Side-chain replacements in a nanobody against a Marinomonas STAS domain-containing protein

The target, a STAS domain-containing protein from Marinomonas, has the sequence: MSYVEIYDDLIKVKLFGVVNRFDDYTLEFLSDMKVSKIEFDFKNAETIDSYFVGLFFMLYTKGTISFDFYRVNNYCRDVLDMACVYQLVNY

The starting nanobody has the sequence: QVQLQESGGGLVQAGGSLRLSCAASGNIYDDFIMGWYRQAPGKEREFVAAINDDGTTFYADSVKGRFTISRDNAKNTVYLQMNSLKPEDTAVYYCASIWFGYWGQGTQVTVSS

The site is largely helical. Target residues Ser50 to Thr61 meet the binder's CDR loops, with Arg21 on a nearby loop, while target Met82 to Leu88 lie mainly against the framework. Each chain is numbered sequentially, without an antibody numbering scheme. All structures and binding outcomes here are computed, and none comes from an experiment. Each round makes replacements in the working design, the best binder so far, and is compared with it.

Round 1. Gly101Gln, in CDR3, is predicted to give a far looser binder. The glycine only grazes target Ser50, yet with glutamine no reliable complex can be modelled. The position may lack room for a side chain, or the loop may need glycine's backbone freedom. Gly101 stays.

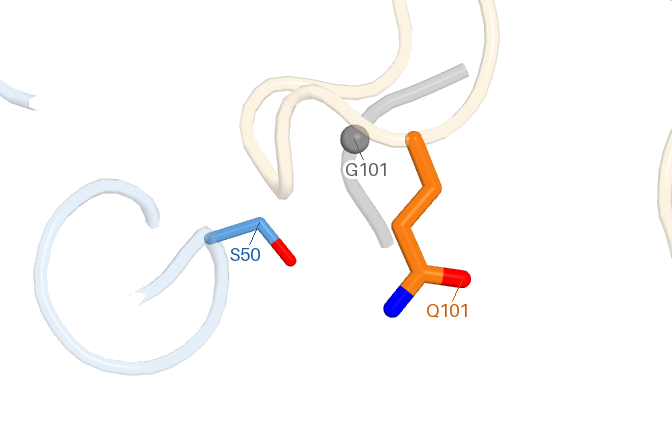
Gly101Gln near target Ser50, overlaid on the earlier pose, with the old residue gray, the new one orange and the target blue. In every panel, a dashed line is a polar contact in that particular model; the text counts only contacts that most of the models share.

Round 2. With Phe100Asn in place in CDR3, the target is predicted to be engaged better. Phe100 made a backbone hydrogen bond to target Ser50, with no packing from its ring, whereas Asn100 hydrogen-bonds to target Arg21. A side chain with a polar group may suit this charged neighbor better. The replacement joins the working design.

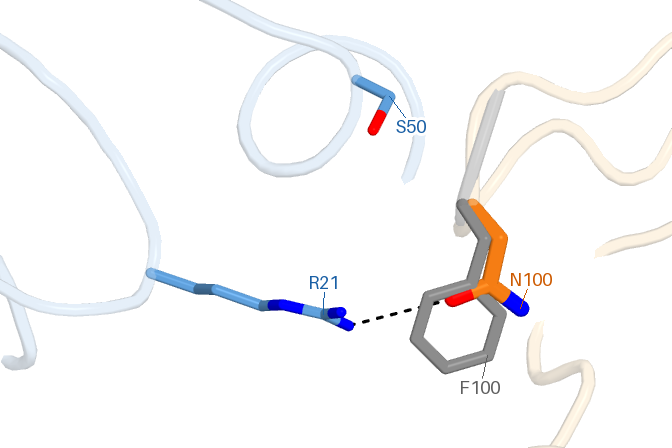
Phe100Asn with target Arg21 and Ser50.

Round 3. The Phe32Asp/Ala50Lys variant is expected to bind far less strongly. Phe32 in CDR1 rested on target Met58, and Ala50 in CDR2 lay at the edge of target Phe57; the variant has no dependable pose. Both replacements bring charge to a hydrophobic surface, so either could be responsible, and both are discarded.

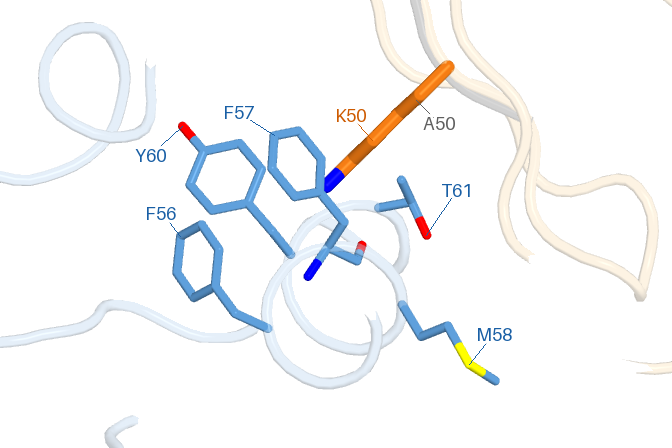
Ala50Lys overlaid on the earlier pose, with target Phe57, Met58, Tyr60 and Thr61.

Round 4. The Asn52Ser mutant should, by prediction, bind about as the working design does. This CDR2 asparagine only brushes target Thr61, and the shorter serine makes no lasting contact, so there is apparently little to lose at this stage. Asn52 is retained.

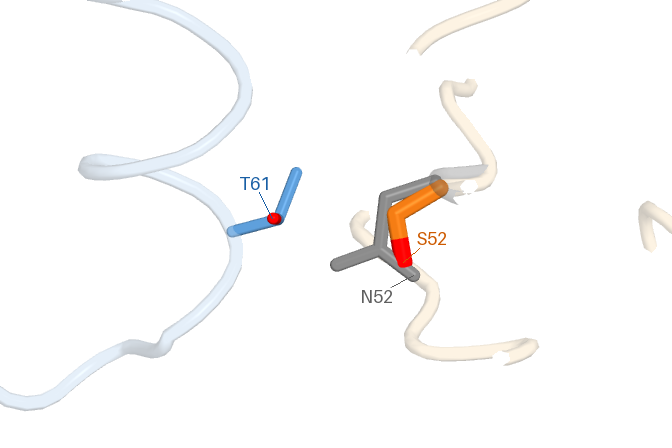
Asn52Ser with target Thr61.

Round 5. Phe58Val/Asn100Glu is roughly neutral for predicted binding. In CDR2, valine keeps the phenylalanine's contacts with target Tyr60 and Thr61 but falls short of Leu88, which binder Phe47 now reaches. Glu100 loses the hydrogen bond to target Arg21 despite their opposite charges, and only skims target Ser50 and Tyr51. Gains and losses across the interface may cancel, and the pair is not adopted.

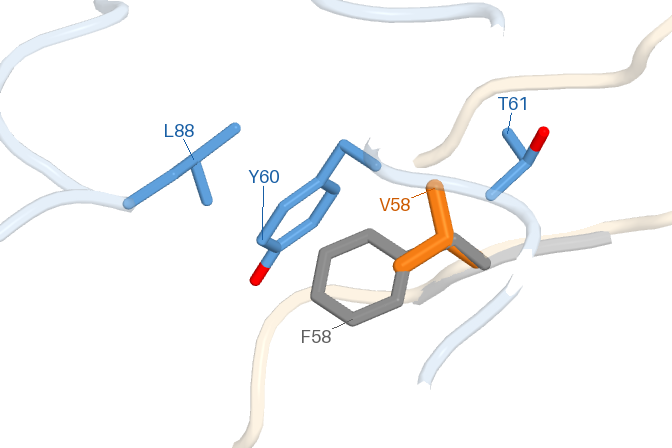
Phe58Val with target Tyr60, Thr61 and Leu88.

Round 6. Trp99Met/Asn100Tyr, in CDR3, gives a binder computed to be tighter. Methionine preserves the tryptophan's packing against target Tyr51, Gly54, Leu55 and Met58 and its backbone bond to Ser50, and adds a hydrogen bond between its own backbone and that of Tyr51. Tyr100 gives up the hydrogen bond to target Arg21, touching it and Ser50 lightly. The flexible methionine may let the loop settle closer, but the two effects cannot be separated. Both replacements are carried forward.

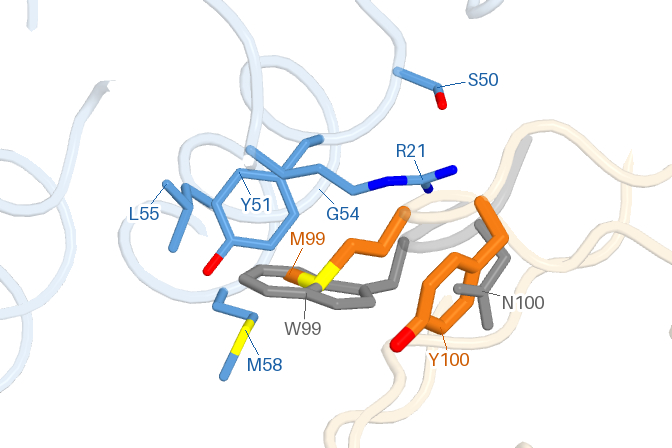
Trp99Met/Asn100Tyr with target Arg21, Ser50, Tyr51, Gly54, Leu55 and Met58.

Round 7. With Ala50Ile in place, modelled engagement of the target is worse. Isoleucine packs against target Phe57 and Thr61, far more contact than alanine made, but binder Phe47 loses target Phe57 and binder Asn52 loses target Met58. The added bulk seems to displace its neighbors, and Ala50 remains.

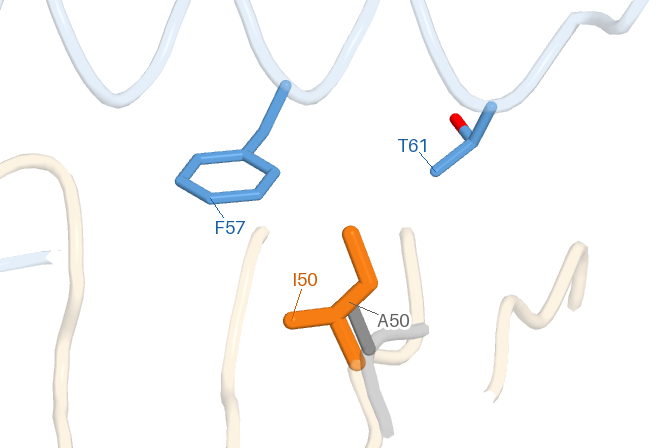
Ala50Ile with target Phe57 and Thr61.

Round 8. The Thr57Pro variant is predicted to bind about as strongly. The CDR2 threonine is marginal to target Thr61, and proline makes no persistent contact. Binder Thr56 also loses its packing on Thr61 at no evident cost, suggesting that this edge contributes little. The working design is unchanged.

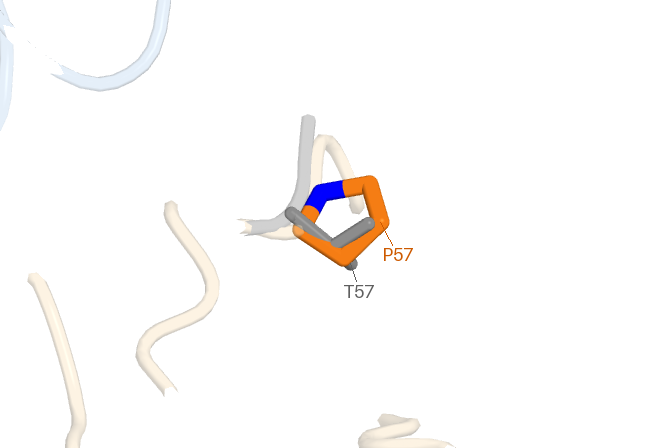
Thr57Pro, with no target residue close enough to be drawn.

Round 9. The Ile98Lys mutant is expected to bind far less avidly. Ile98 in CDR3 sits against target Val53 and Phe57, and with lysine no credible pose emerges. Burying a charge against these nonpolar residues is a plausible cause. Ile98 is kept.

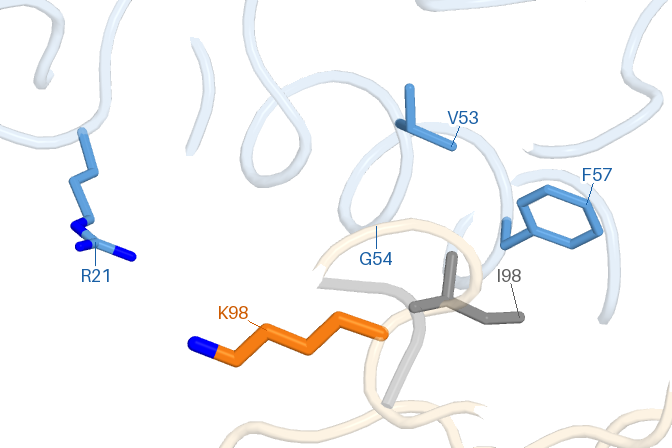
Ile98Lys overlaid on the earlier pose, with target Arg21, Val53, Gly54 and Phe57.

Round 10. Ile33Leu/Asn52Gln is strongly unfavorable for predicted binding. Ile33 in CDR1 covers target Gly54, Phe57 and Met58. In the current working design, Asn52 packs on target Met58 and hydrogen-bonds to its backbone and to Thr61. The variant yields no trustworthy complex. Both replacements preserve chemistry but alter branching or length, which suggests a close fit at one position or both. Neither is kept.

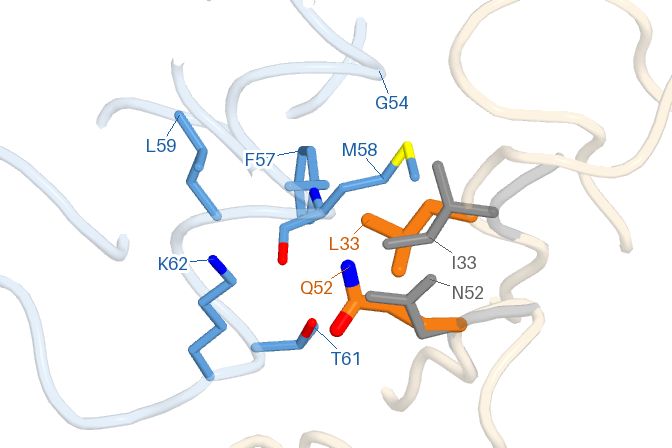
Ile33Leu/Asn52Gln overlaid on the earlier pose, with target Gly54, Phe57, Met58 and Thr61.

Round 11. Ile33Asp leaves the binder far looser in the model, again without a reliable pose. Aspartate removes the hydrophobic cover over target Gly54, Phe57 and Met58 and substitutes a carboxylate that is probably costly to bury. Ile33 stays.

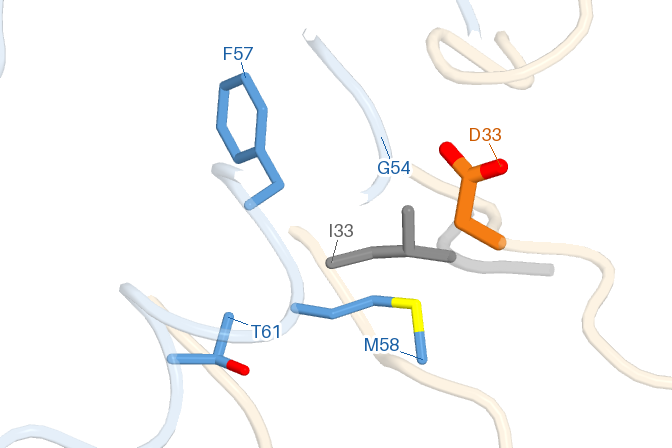
Ile33Asp overlaid on the earlier pose, with target Gly54, Phe57, Met58 and Thr61.

Round 12. With Ile33Leu/Phe58Tyr in place, the target is predicted to be engaged far worse. The binder shifts: Leu33 leaves the isoleucine's patch for target Val53, and residue 58 moves from target Tyr60, Thr61 and Leu88 to Gly54, Leu55 and Met58. Framework Arg45 loses its hold on target Met82 and Cys84. Ile33Leu has now appeared in two damaging pairs, which makes it suspect without isolating it. The pair is dropped.

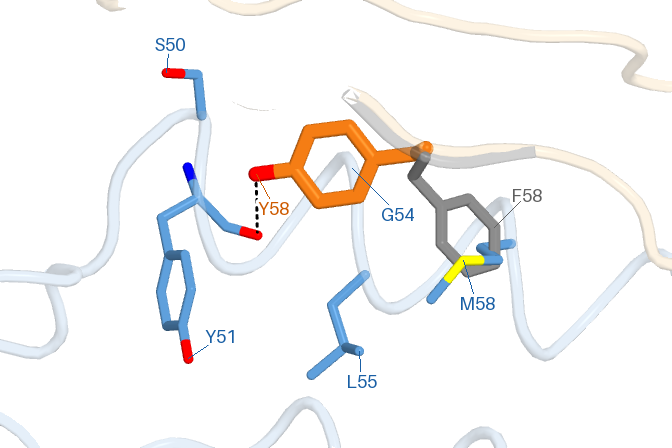
Phe58Tyr with the old binder overlaid on the new pose, near target Gly54, Leu55 and Met58.

Round 13. The Phe58Leu variant is computed to bind more strongly. Leucine retains the contacts with target Tyr60, Thr61 and Leu88 and adds target Phe57. Its branched side chain appears to fit this hydrophobic patch better than a flat ring, while reaching farther than valine. Leu58 enters the working design.

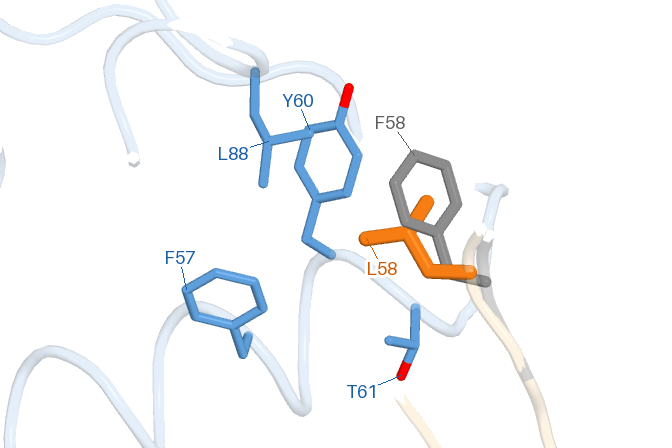
Phe58Leu with target Phe57, Tyr60, Thr61 and Leu88.

Round 14. The Tyr29Glu/Asn52Leu mutant is expected to bind less avidly. Position 29 in CDR1 makes no sustained contact with either side chain. Leu52 packs on target Met58 and Thr61 but cannot reproduce the asparagine's hydrogen bonds, and binder Ile98 loses target Val53. The missing bonds are a possible explanation, and the pair is set aside.

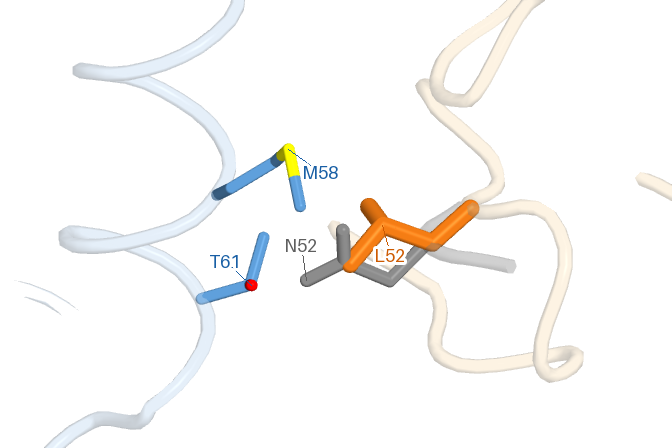
Asn52Leu with target Met58 and Thr61.

Round 15. Ile98Ser/Gly101Ala is highly unfavorable for modelled binding, and no convincing pose is found. Serine is too small and polar to replace isoleucine against target Val53 and Phe57, while alanine may constrain the loop beside target Ser50. Either could account for the result, and neither is adopted.

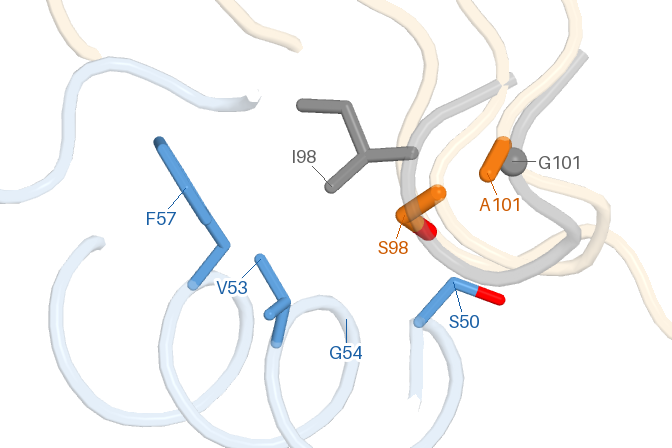
Ile98Ser/Gly101Ala overlaid on the earlier pose, with target Ser50, Val53, Gly54 and Phe57.

Round 16. Leu58Ala/Ile98Trp is predicted to loosen binding greatly. Ala58 keeps target Tyr60 and Thr61 but loses Phe57 and Leu88. Trp98 retains target Val53 and Phe57, reaches Ala83 and makes a backbone bond to Ser50, while binder Met99 loses its backbone bond to target Tyr51. New contacts, including some from the framework, do not compensate, perhaps because one site is underfilled and the other crowded. Leu58 and Ile98 remain.

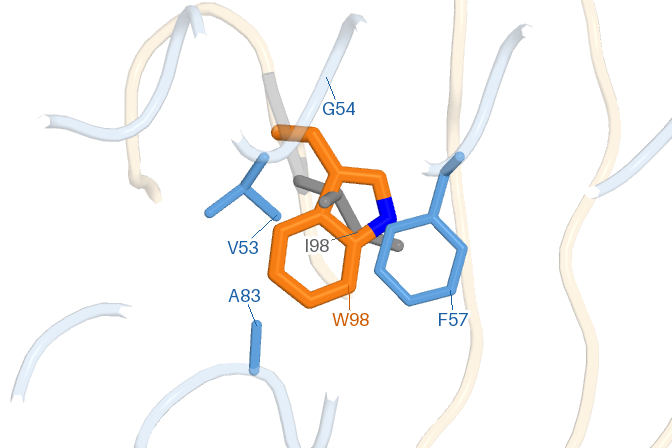
Ile98Trp with target Val53, Gly54, Phe57 and Ala83.

Round 17. With Tyr29Glu alone, predicted engagement is about as good as the working design's. Neither side chain holds any contact with the target. This result points to Asn52Leu as the source of the loss in round 14. Tyr29 is retained.

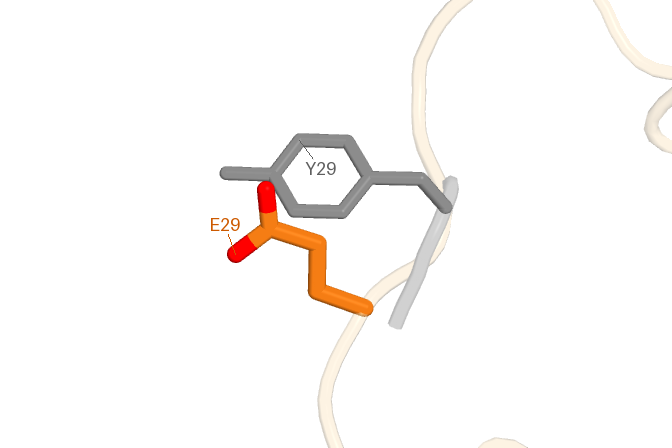
Tyr29Glu with the old binder overlaid on the new pose and no target residue close enough to be drawn.

Round 18. The Gly101Arg variant is expected to bind far less strongly. Where glycine scarcely met target Ser50, arginine packs against it and Met82, but binder Met99 loses its backbone bond to target Tyr51. Together with the glutamine result, this suggests that CDR3 needs glycine here to lie properly against the helix. Gly101 stays.

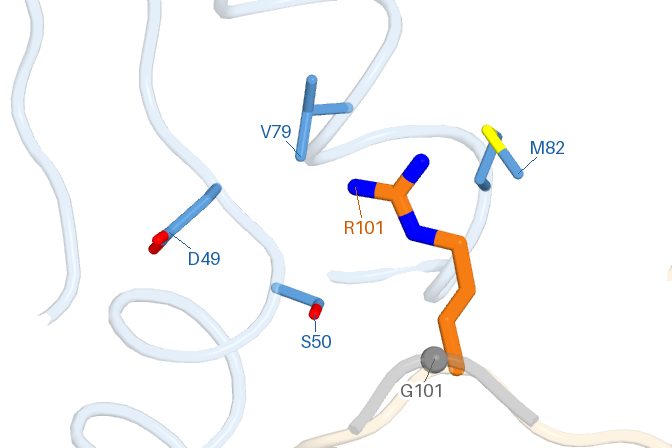
Gly101Arg with target Asp49, Ser50, Val79 and Met82.

The best design overall carries Phe58Leu/Trp99Met/Phe100Tyr, with position 100 having passed through asparagine. It has a confidently modelled interface and is predicted to bind far better than the starting nanobody.

Its sequence is: QVQLQESGGGLVQAGGSLRLSCAASGNIYDDFIMGWYRQAPGKEREFVAAINDDGTTLYADSVKGRFTISRDNAKNTVYLQMNSLKPEDTAVYYCASIMYGYWGQGTQVTVSS

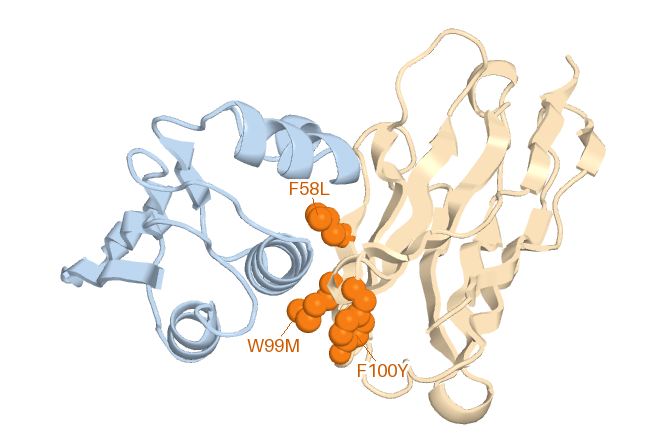
The final complex, with the target pale blue, the binder pale orange and the side chains that differ from the start as orange spheres.

The predictions favor closely fitted hydrophobic side chains along the target helix from Tyr51 to Thr61. Binder Ile33 and Ile98 cover target Val53, Gly54, Phe57 and Met58, supported by binder Phe32, and Leu58 bridges target Phe57, Tyr60, Thr61 and Leu88. Binder Met99 combines packing with backbone bonds to target Ser50 and Tyr51. Its companion Tyr100 rests against target Arg21 in the final model, although the two were only introduced together.

At binder position 52 the models favor a short polar side chain, with asparagine bonding to target Met58 and Thr61. Framework Tyr37, Arg45 and Phe47 hold the target's Met82 to Gln87 stretch through packing and hydrogen bonds, although none was varied. Binder positions 29 and 57 tolerate the replacements tried.

The predictions argue against charge at binder positions 33 and 98, bulk at 50, and departures from glycine at 101. They also give no reason to pursue extra contacts for their own sake, since side chains that touch more of the target while unseating their neighbors give weaker predicted binding.